Residue replacements in a nanobody against an actinomycete helix-turn-helix regulator

The target was a helix-turn-helix transcriptional regulator from Actinomycetes.

Target sequence: MTANIEMGAVWMILVDRKRLLRLMAIQGVSQRQLAKAAGWRSHAYLGRLMRGQANTLEPEPAVRIAAALQVGTDDLFMARTTASACRSASRQGSAA

Starting nanobody (the first baseline), numbered sequentially along the chain: EVQLVESGGGLVQAGGSLRLSCVASGIKIFLSETAWYRQPPGNERDWVATILLVLIVYADSVKGRFTVSRDNAKNTLYLQMNSLEPEDTATYYCWDSKHKIWGQGTLVTVSS

The two are predicted to dock like this:
Amino acid sequence: MTANIEMGAVWMILVDRKRLLRLMAIQGVSQRQLAKAAGWRSHAYLGRLMRGQANTLEPEPAVRIAAALQVGTDDLFMARTTASACRSASRQGSAA
Amino acid sequence: EVQLVESGGGLVQAGGSLRLSCVASGIKIFLSETAWYRQPPGNERDWVATILLVLIVYADSVKGRFTVSRDNAKNTLYLQMNSLEPEDTATYYCWDSKHKIWGQGTLVTVSS
């Protein structure tokens, strides 16, 4: 199924981990609270993000995290895409 | 110079609907991440929804009942609120990420 190629081609990179931690501390938002806001059942992945052991996530969780901390998504995250790789590899993706 | 002005708040019965507007000046809403937040009386400000280009994300508590839209020609962000409940009572704010600007807010009161 190729219906999700564009979703799979876009992800977010946490580019300012220290700011994330600072915002959580200033606003009193716990790891569990923020993971729940992100739409995650477990707070383990947020823990990895906070410790710098991971830095990627889907766009919707990134928007939710930024919203919970009352900042813009671009204050913490950068969008990344493989659209050029998808374009160069795919006649189906540009078929119309 | 940069301003956001909310309107459309008021008193409504539970189960009713309201449409809020946020008119922007000094910025172009379609070029920015914008959002709706709300602050219930005596409580912290809660996120409602965000529009970032084509992506619209809703808080779980409002998904299916609230709809965000925008009119780029009028530089206006809308929040259509349906099936309102007393817990939706709050002052509603629009917010612009780029300039870190809040509107003055519009009060929505939902009576039972």

All structures and binding effects reported here came from computational prediction, not laboratory measurement.

Mutant 1 had asparagine in place of Glu33 (CDR1) and serine in place of Leu52 (CDR2). Glu33 had rested against target Gly72 and Thr73, hydrogen-bonding to the threonine's side chain and backbone, close to the like-charged Asp74. Leu52 had grazed target Val63 and Thr73. Computed binding was weaker, and the complex could not be modelled reliably. The shorter side chains may have failed to reach Thr73.

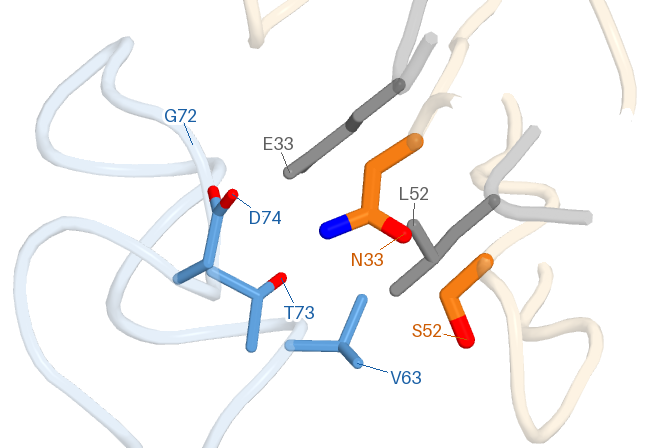
Asn33 and Ser52 near target Val63, Gly72, Thr73 and Asp74, with old side chains gray, new ones orange and target residues blue. Here and below, any dashes link polar atoms that lie close in one sampled model; the text follows the consensus of the predictions, so the two can differ.

Mutant 2 carried tyrosine in place of Ser97 and arginine in place of Lys100, both in CDR3. Ser97 had brushed target Gly72, Thr73 and Asp74, while Lys100 had formed a salt bridge with target Asp75. Modelled binding dropped sharply, with no dependable placement on the target. Since arginine preserved the charge, crowding by the tyrosine was a plausible cause, although arginine's different shape could also have mattered.

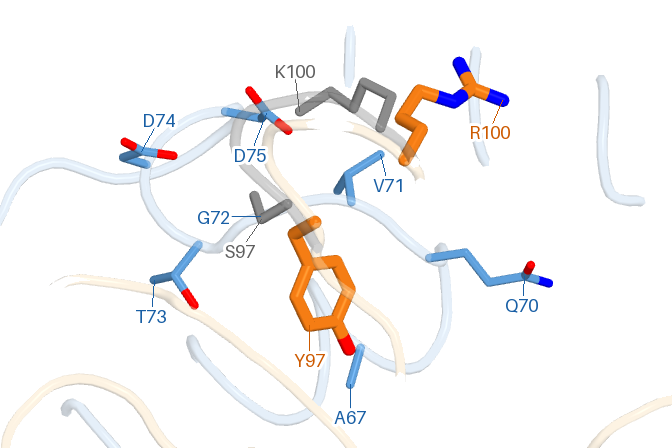
Tyr97 and Arg100 beside target Ala67 and the stretch from Gln70 to Asp75.

Mutant 3 combined aspartate in place of Glu33, valine in place of Leu52, phenylalanine in place of Leu55 and aspartate in place of Tyr58. The first two residues had adjoined target Thr73. In CDR2, Leu55 had leaned on target Pro59, and the backbone of Tyr58 had hydrogen-bonded to target Arg64. Binding was expected to be weaker than the baseline's. The pose was uncertain, and no single replacement could be blamed.

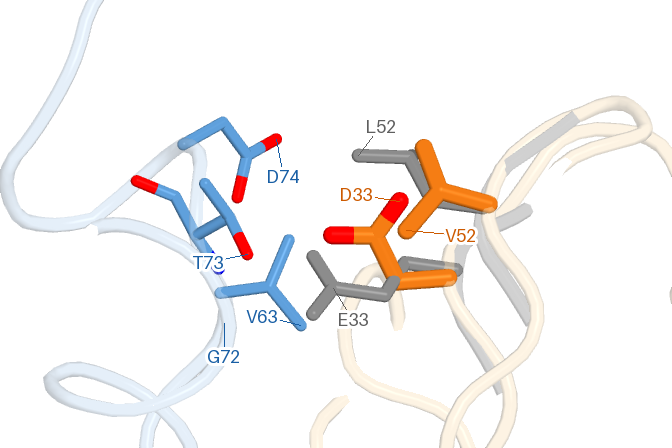
Asp33 and Val52 laid onto the baseline pose, near target Val63, Gly72, Thr73 and Asp74.

Mutant 4 had phenylalanine in place of Thr34 (CDR1) and alanine in place of Ser97. Thr34 had made no lasting target contact, and Ser97 had lain at the edge of target Gly72 to Asp74. The predicted effect on binding was favorable, and this mutant became the baseline. Phe34 stayed off the target and Ala97 only skimmed Gly72, but the binder's Leu52 now packed against target Thr73. A small shift in how the loops sat may have tightened the fit.

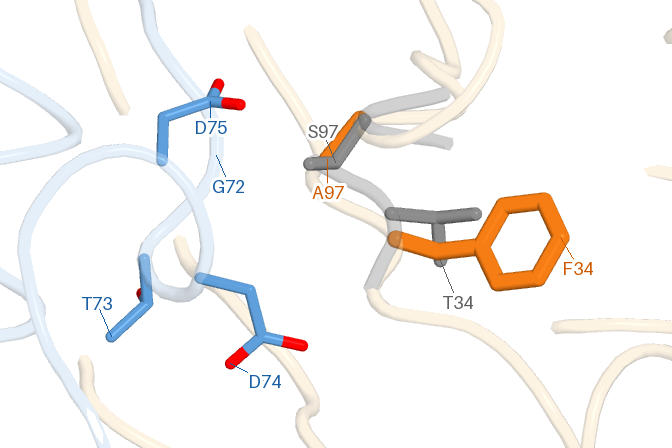
Ala97 and Phe34, shown with target Gly72, Thr73, Asp74 and Asp75.

Mutant 5 introduced aspartate in place of Glu33 and isoleucine in place of Tyr58, residues that had hydrogen-bonded to target Thr73 and Arg64, respectively. The calculation gave much weaker binding and no trustworthy pose. Aspartate kept the charge but was one carbon shorter, suggesting that reach mattered at position 33. The β-branched isoleucine might also have disturbed the backbone facing Arg64.

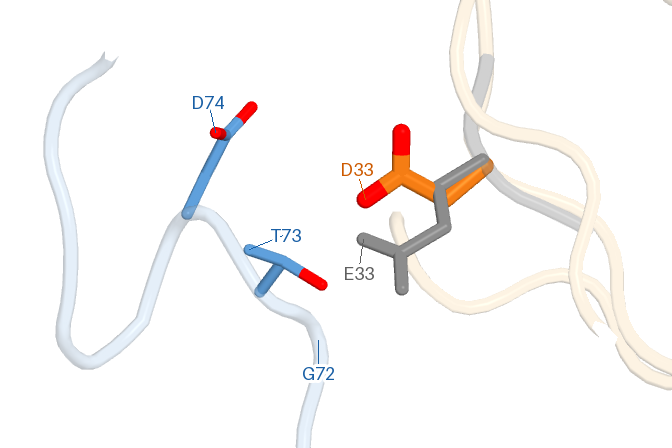
Asp33 laid onto the baseline pose, near target Gly72, Thr73 and Asp74.

Mutant 6 contained glutamine in place of Glu33 and serine in place of Trp95 (CDR3). Glu33 had bonded to target Thr73, and Trp95 had covered the target loop of Gln70, Val71 and Gly72. Binding fell steeply in the model, which did not settle on an arrangement. Glutamine matched glutamate in length but was a poorer hydrogen-bond acceptor, and serine offered little nonpolar surface. Either loss could have been responsible.

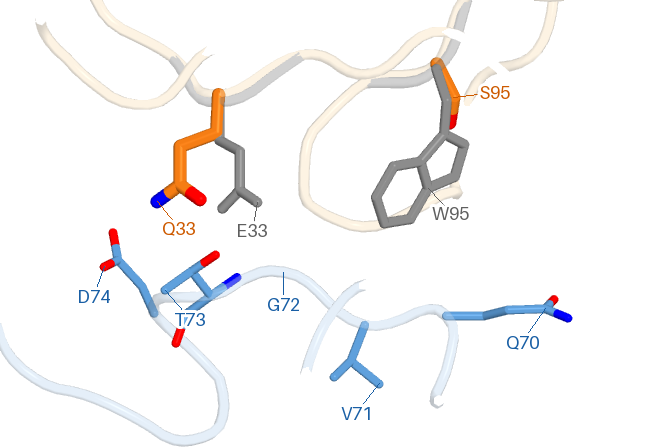
Gln33 and Ser95 laid onto the baseline pose, along target Gln70 to Asp74.

Mutant 7 had serine in place of Lys28 and histidine in place of Phe34 in CDR1, with arginine in place of Lys98 and asparagine in place of His99 in CDR3. None of the old residues had consistently touched the target. Expected binding was on par with the baseline's, and the replacements were not kept. The new side chains also stayed clear of the target, and the result suggested that position 34 did not strictly require phenylalanine.

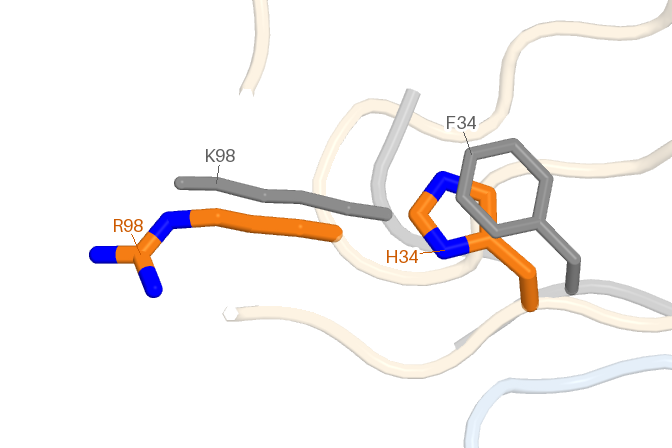
Arg98 and His34, with no target residue close enough to be drawn.

Mutant 8 carried phenylalanine in place of Tyr58 and threonine in place of Lys100. Tyr58 had bonded through its backbone to target Arg64, and Lys100 had paired with target Asp75. The computed effect on binding was unfavorable. Phe58 retained the backbone hydrogen bond, which did not need the tyrosine hydroxyl, whereas the short, neutral Thr100 lost touch with the target. The missing salt bridge was therefore the likelier cause.

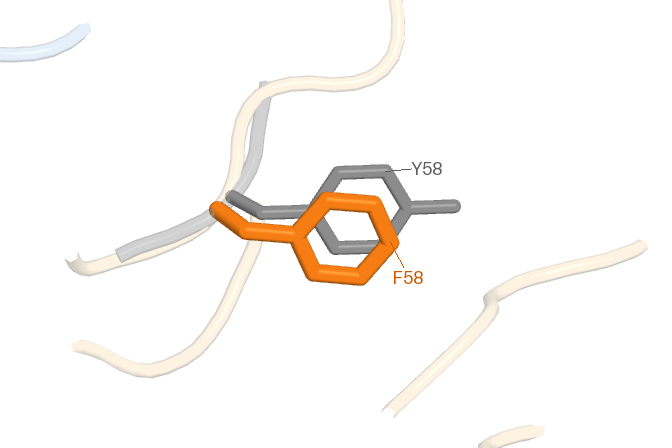
Phe58, with no target residue close enough to be drawn.

Mutant 9 had glycine in place of Leu31 (CDR1) and histidine in place of Leu52. Leu31 had stood apart from the target, while Leu52 had packed against target Thr73. Computed binding was tighter, and the mutant became the baseline. His52 preserved the packing and added a hydrogen bond to target Asp74, which leucine's side chain could not provide. The binder's Val57 also gained contact with target Arg64. The new bond probably helped, although an indirect effect of Gly31, still off the target, was not excluded.

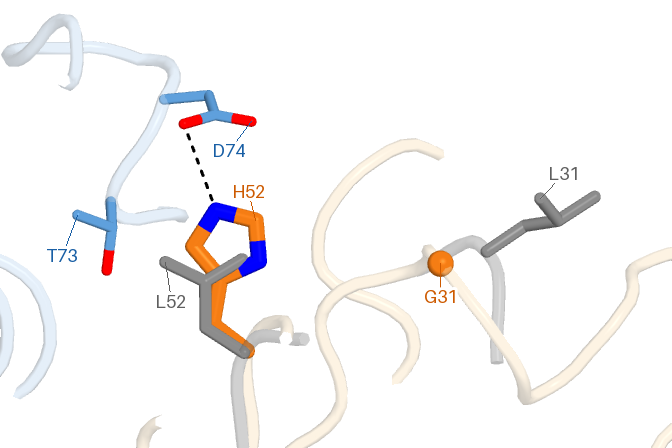
His52 and Gly31, shown with target Thr73 and Asp74.

Mutant 10 combined serine in place of Glu33, valine in place of Thr50 (CDR2), valine in place of Leu55 and tryptophan in place of Tyr58. The old residues had contacted target Thr73, Val63, Pro59 and Arg64, respectively. Modelled binding declined steeply, and the nanobody's position was uncertain. Serine was probably too short to reproduce the glutamate's bonds, and the other replacements may have spoiled the fit against the target helix running from Pro59 to Ala67.

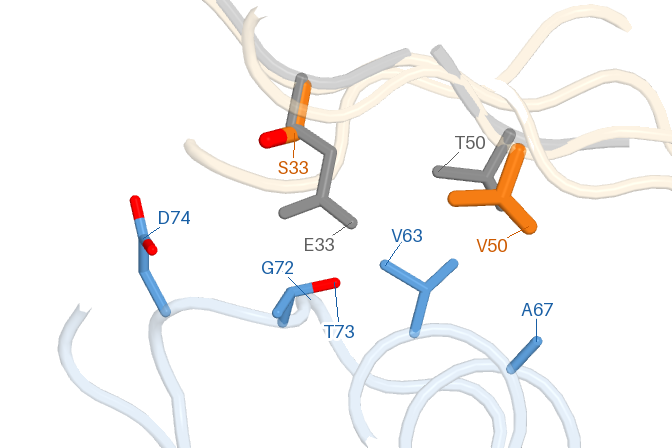
Ser33 and Val50 laid onto the baseline pose, near target Val63, Ala67 and Gly72 to Asp74.

Mutant 11 contained serine in place of Glu33, arginine in place of Leu55, alanine in place of Val57 and aspartate in place of Tyr58. Glu33 had held target Thr73, while the CDR2 residues had lined the target helix, with Val57 against Glu60, Val63 and Arg64. Binding was expected to be far weaker than the baseline's, and no reliable complex emerged. Trading nonpolar side chains for charged or smaller ones probably compounded the loss of Glu33.

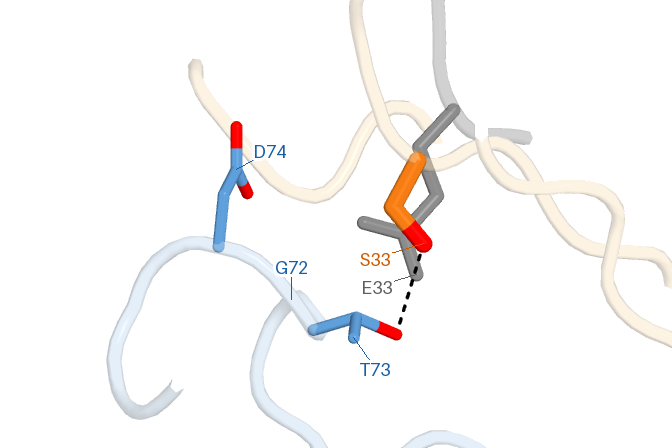
Ser33 near target Gly72, Thr73 and Asp74.

Mutant 12 had aspartate in place of Lys28 and, in CDR2, glycine in place of Leu53, serine in place of Val54 and proline in place of Ile56. None had been in steady contact with the target. The predicted effect on binding was favorable, and all were carried into the baseline. The new residues did not engage the target either, so contacts did not explain the gain. Glycine, serine and proline suit turns and may have helped shape CDR2.

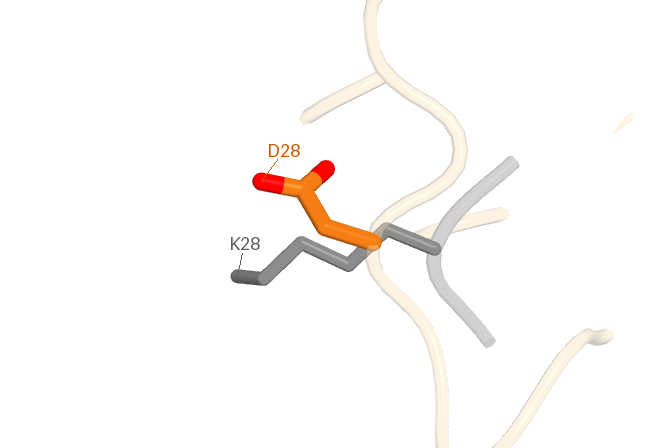
Asp28, with no target residue close enough to be drawn.

Mutant 13 introduced histidine in place of Glu33, tyrosine in place of Val57, tryptophan in place of Tyr58 and methionine in place of Lys100. Glu33 had bonded to target Thr73, Val57 had lain against target Glu60 and Val63, Tyr58 had bonded to target Arg64, and Lys100 had paired with target Asp75. The calculation gave much weaker binding without a well-defined pose. Methionine could not form the salt bridge, and the larger rings may have crowded the interface.

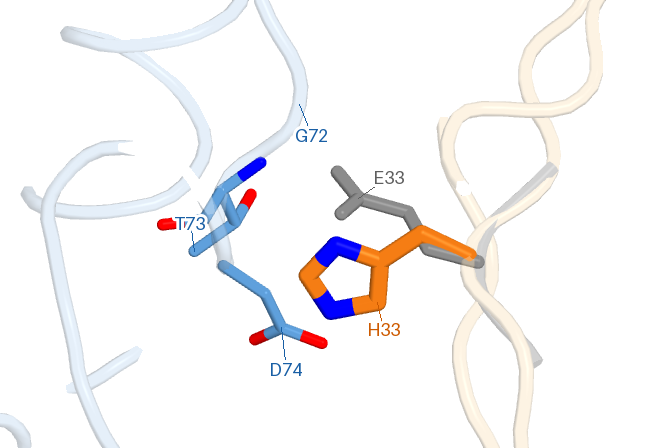
His33 laid onto the baseline pose, near target Gly72, Thr73 and Asp74.

Mutant 14 carried tyrosine in place of Glu33 and phenylalanine in place of Trp95. These residues had met the target side by side, Glu33 at Gly72 and Thr73, and Trp95 at Val71 and Gly72. Binding dropped sharply in the model, and the pose was unreliable. Keeping an aromatic ring at position 95 was thus not enough, perhaps because it was smaller or because tyrosine could not mimic the carboxylate at position 33.

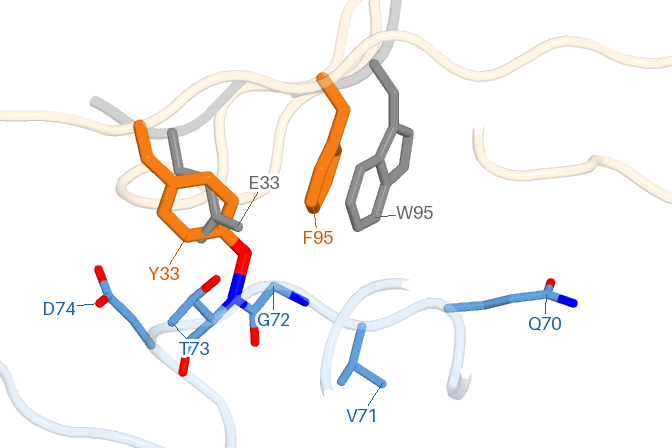
Tyr33 and Phe95 along target Gln70 to Asp74.

Mutant 15 had glutamate in place of Phe30 and lysine in place of Ser32 in CDR1, together with tyrosine in place of His52 and arginine in place of Lys98. Only His52 had engaged the target, packing on Thr73 and hydrogen-bonding to Asp74. Binding was expected to be stronger than the baseline's, and the mutant replaced it. Tyr52 kept those interactions and extended its packing to target Met12, Val63 and Asp74, while the other new residues stayed off the target. A larger ring that could still donate a hydrogen bond probably suited this partly nonpolar, partly acidic patch, although it was not tested alone.

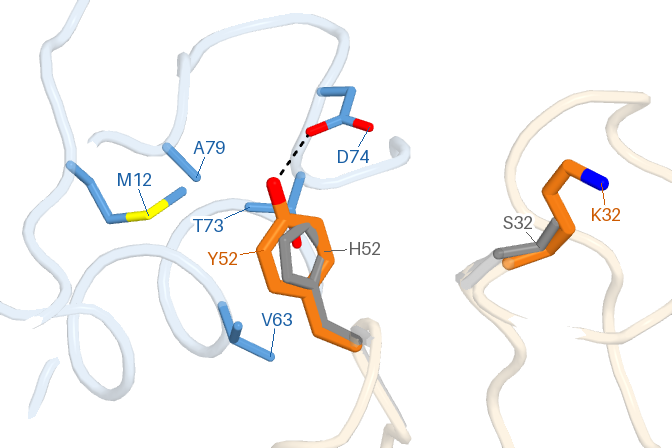
Tyr52 and Lys32, shown with target Met12, Val63, Thr73, Asp74 and Ala79.

Mutant 16 combined leucine in place of Thr50, lysine in place of Val57, phenylalanine in place of Tyr58 and glycine in place of Ala97. Thr50 had packed against target Val63, Val57 against target Glu60, Val63 and Arg64, and Tyr58 had bonded to that arginine. Ala97 had grazed target Gly72 and Asp75. The computed effect on binding was strongly unfavorable, leaving the pose in doubt. Longer side chains at positions 50 and 57 may not have fitted against the helix, and Lys57 could have been repelled by Arg64.

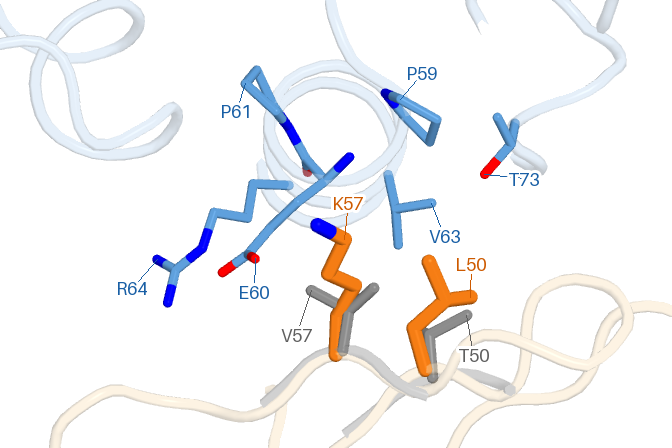
Lys57 and Leu50 laid onto the baseline pose, near target Pro59, Glu60, Val63, Arg64 and Thr73.

Mutant 17 contained threonine in place of Glu33, asparagine in place of Ala59 (CDR2), tyrosine in place of Trp95 and glutamine in place of Lys100. Ala59 had only brushed target Arg64, while the others had gripped the target between Val71 and Asp75. Computed binding was far weaker, and no dependable complex was obtained. Losing the carboxylate, the large ring and the positive charge together probably undermined the hold on that stretch.

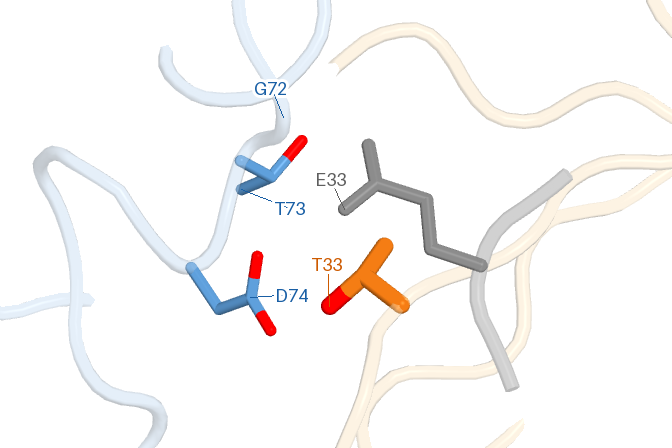
Thr33 near target Gly72, Thr73 and Asp74.

Mutant 18 had threonine in place of Asp28, aspartate in place of Tyr52, arginine in place of Gly53 and asparagine in place of His99. Only Tyr52 had touched the target, spanning Met12, Val63, Thr73 and Asp74. Modelled binding fell steeply. Asp52 merely grazed Val63 and Thr73 and made no hydrogen bond to Asp74. Arg53 formed a salt bridge with target Asp74, and the binder's Glu33 no longer lay near that like charge, but these changes apparently did not make up for the lost ring.

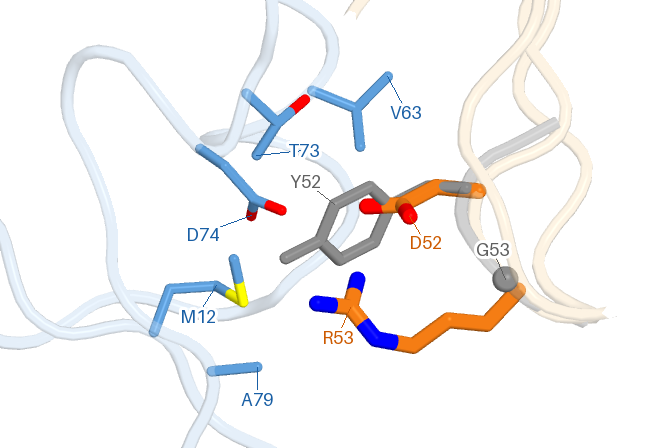
Asp52 and Arg53, shown with target Met12, Val63, Thr73, Asp74 and Ala79.

The best design overall was mutant 15, which accumulated the replacements of mutants 4, 9, 12 and 15. It was predicted to bind far better than the starting nanobody, with a confidently modelled interface.

Final sequence: EVQLVESGGGLVQAGGSLRLSCVASGIDIEGKEFAWYRQPPGNERDWVATIYGSLPVYADSVKGRFTVSRDNAKNTLYLQMNSLEPEDTATYYCWDARHKIWGQGTLVTVSS

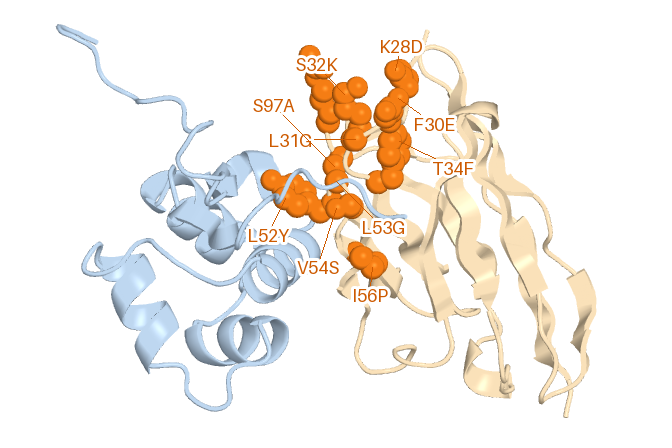
The final complex, with the target pale blue, the binder pale orange and side chains that differ from the start as orange spheres.

Along target Val71 to Asp75, the predictions favored a binder with glutamate at position 33 to hydrogen-bond to Thr73, tryptophan at 95 to cover Val71 and Gly72, and lysine at 100 to pair with Asp75. Every mutant that replaced one of these was predicted to bind more weakly, though none did so in isolation. Position 52 did best with a hydrogen-bonding ring, particularly tyrosine, reaching target Met12, Val63, Thr73 and Asp74.

Against the target helix, the favored binder kept the compact Thr50 and Val57 on Val63, Leu55 on Pro59, and the backbone of Tyr58 bonded to Arg64. Its framework added Trp47 against target Arg64 and Ala67, and salt bridges from Asp60 to target Arg64 and from Lys63 to target Glu60. Non-contacting loop positions offered the most freedom. The predictions argued against replacing Glu33 despite its acidic neighbor on the target, removing the charge at 100, placing small or acidic residues at 52 and, more tentatively, adding bulk at 50, 57 or 97.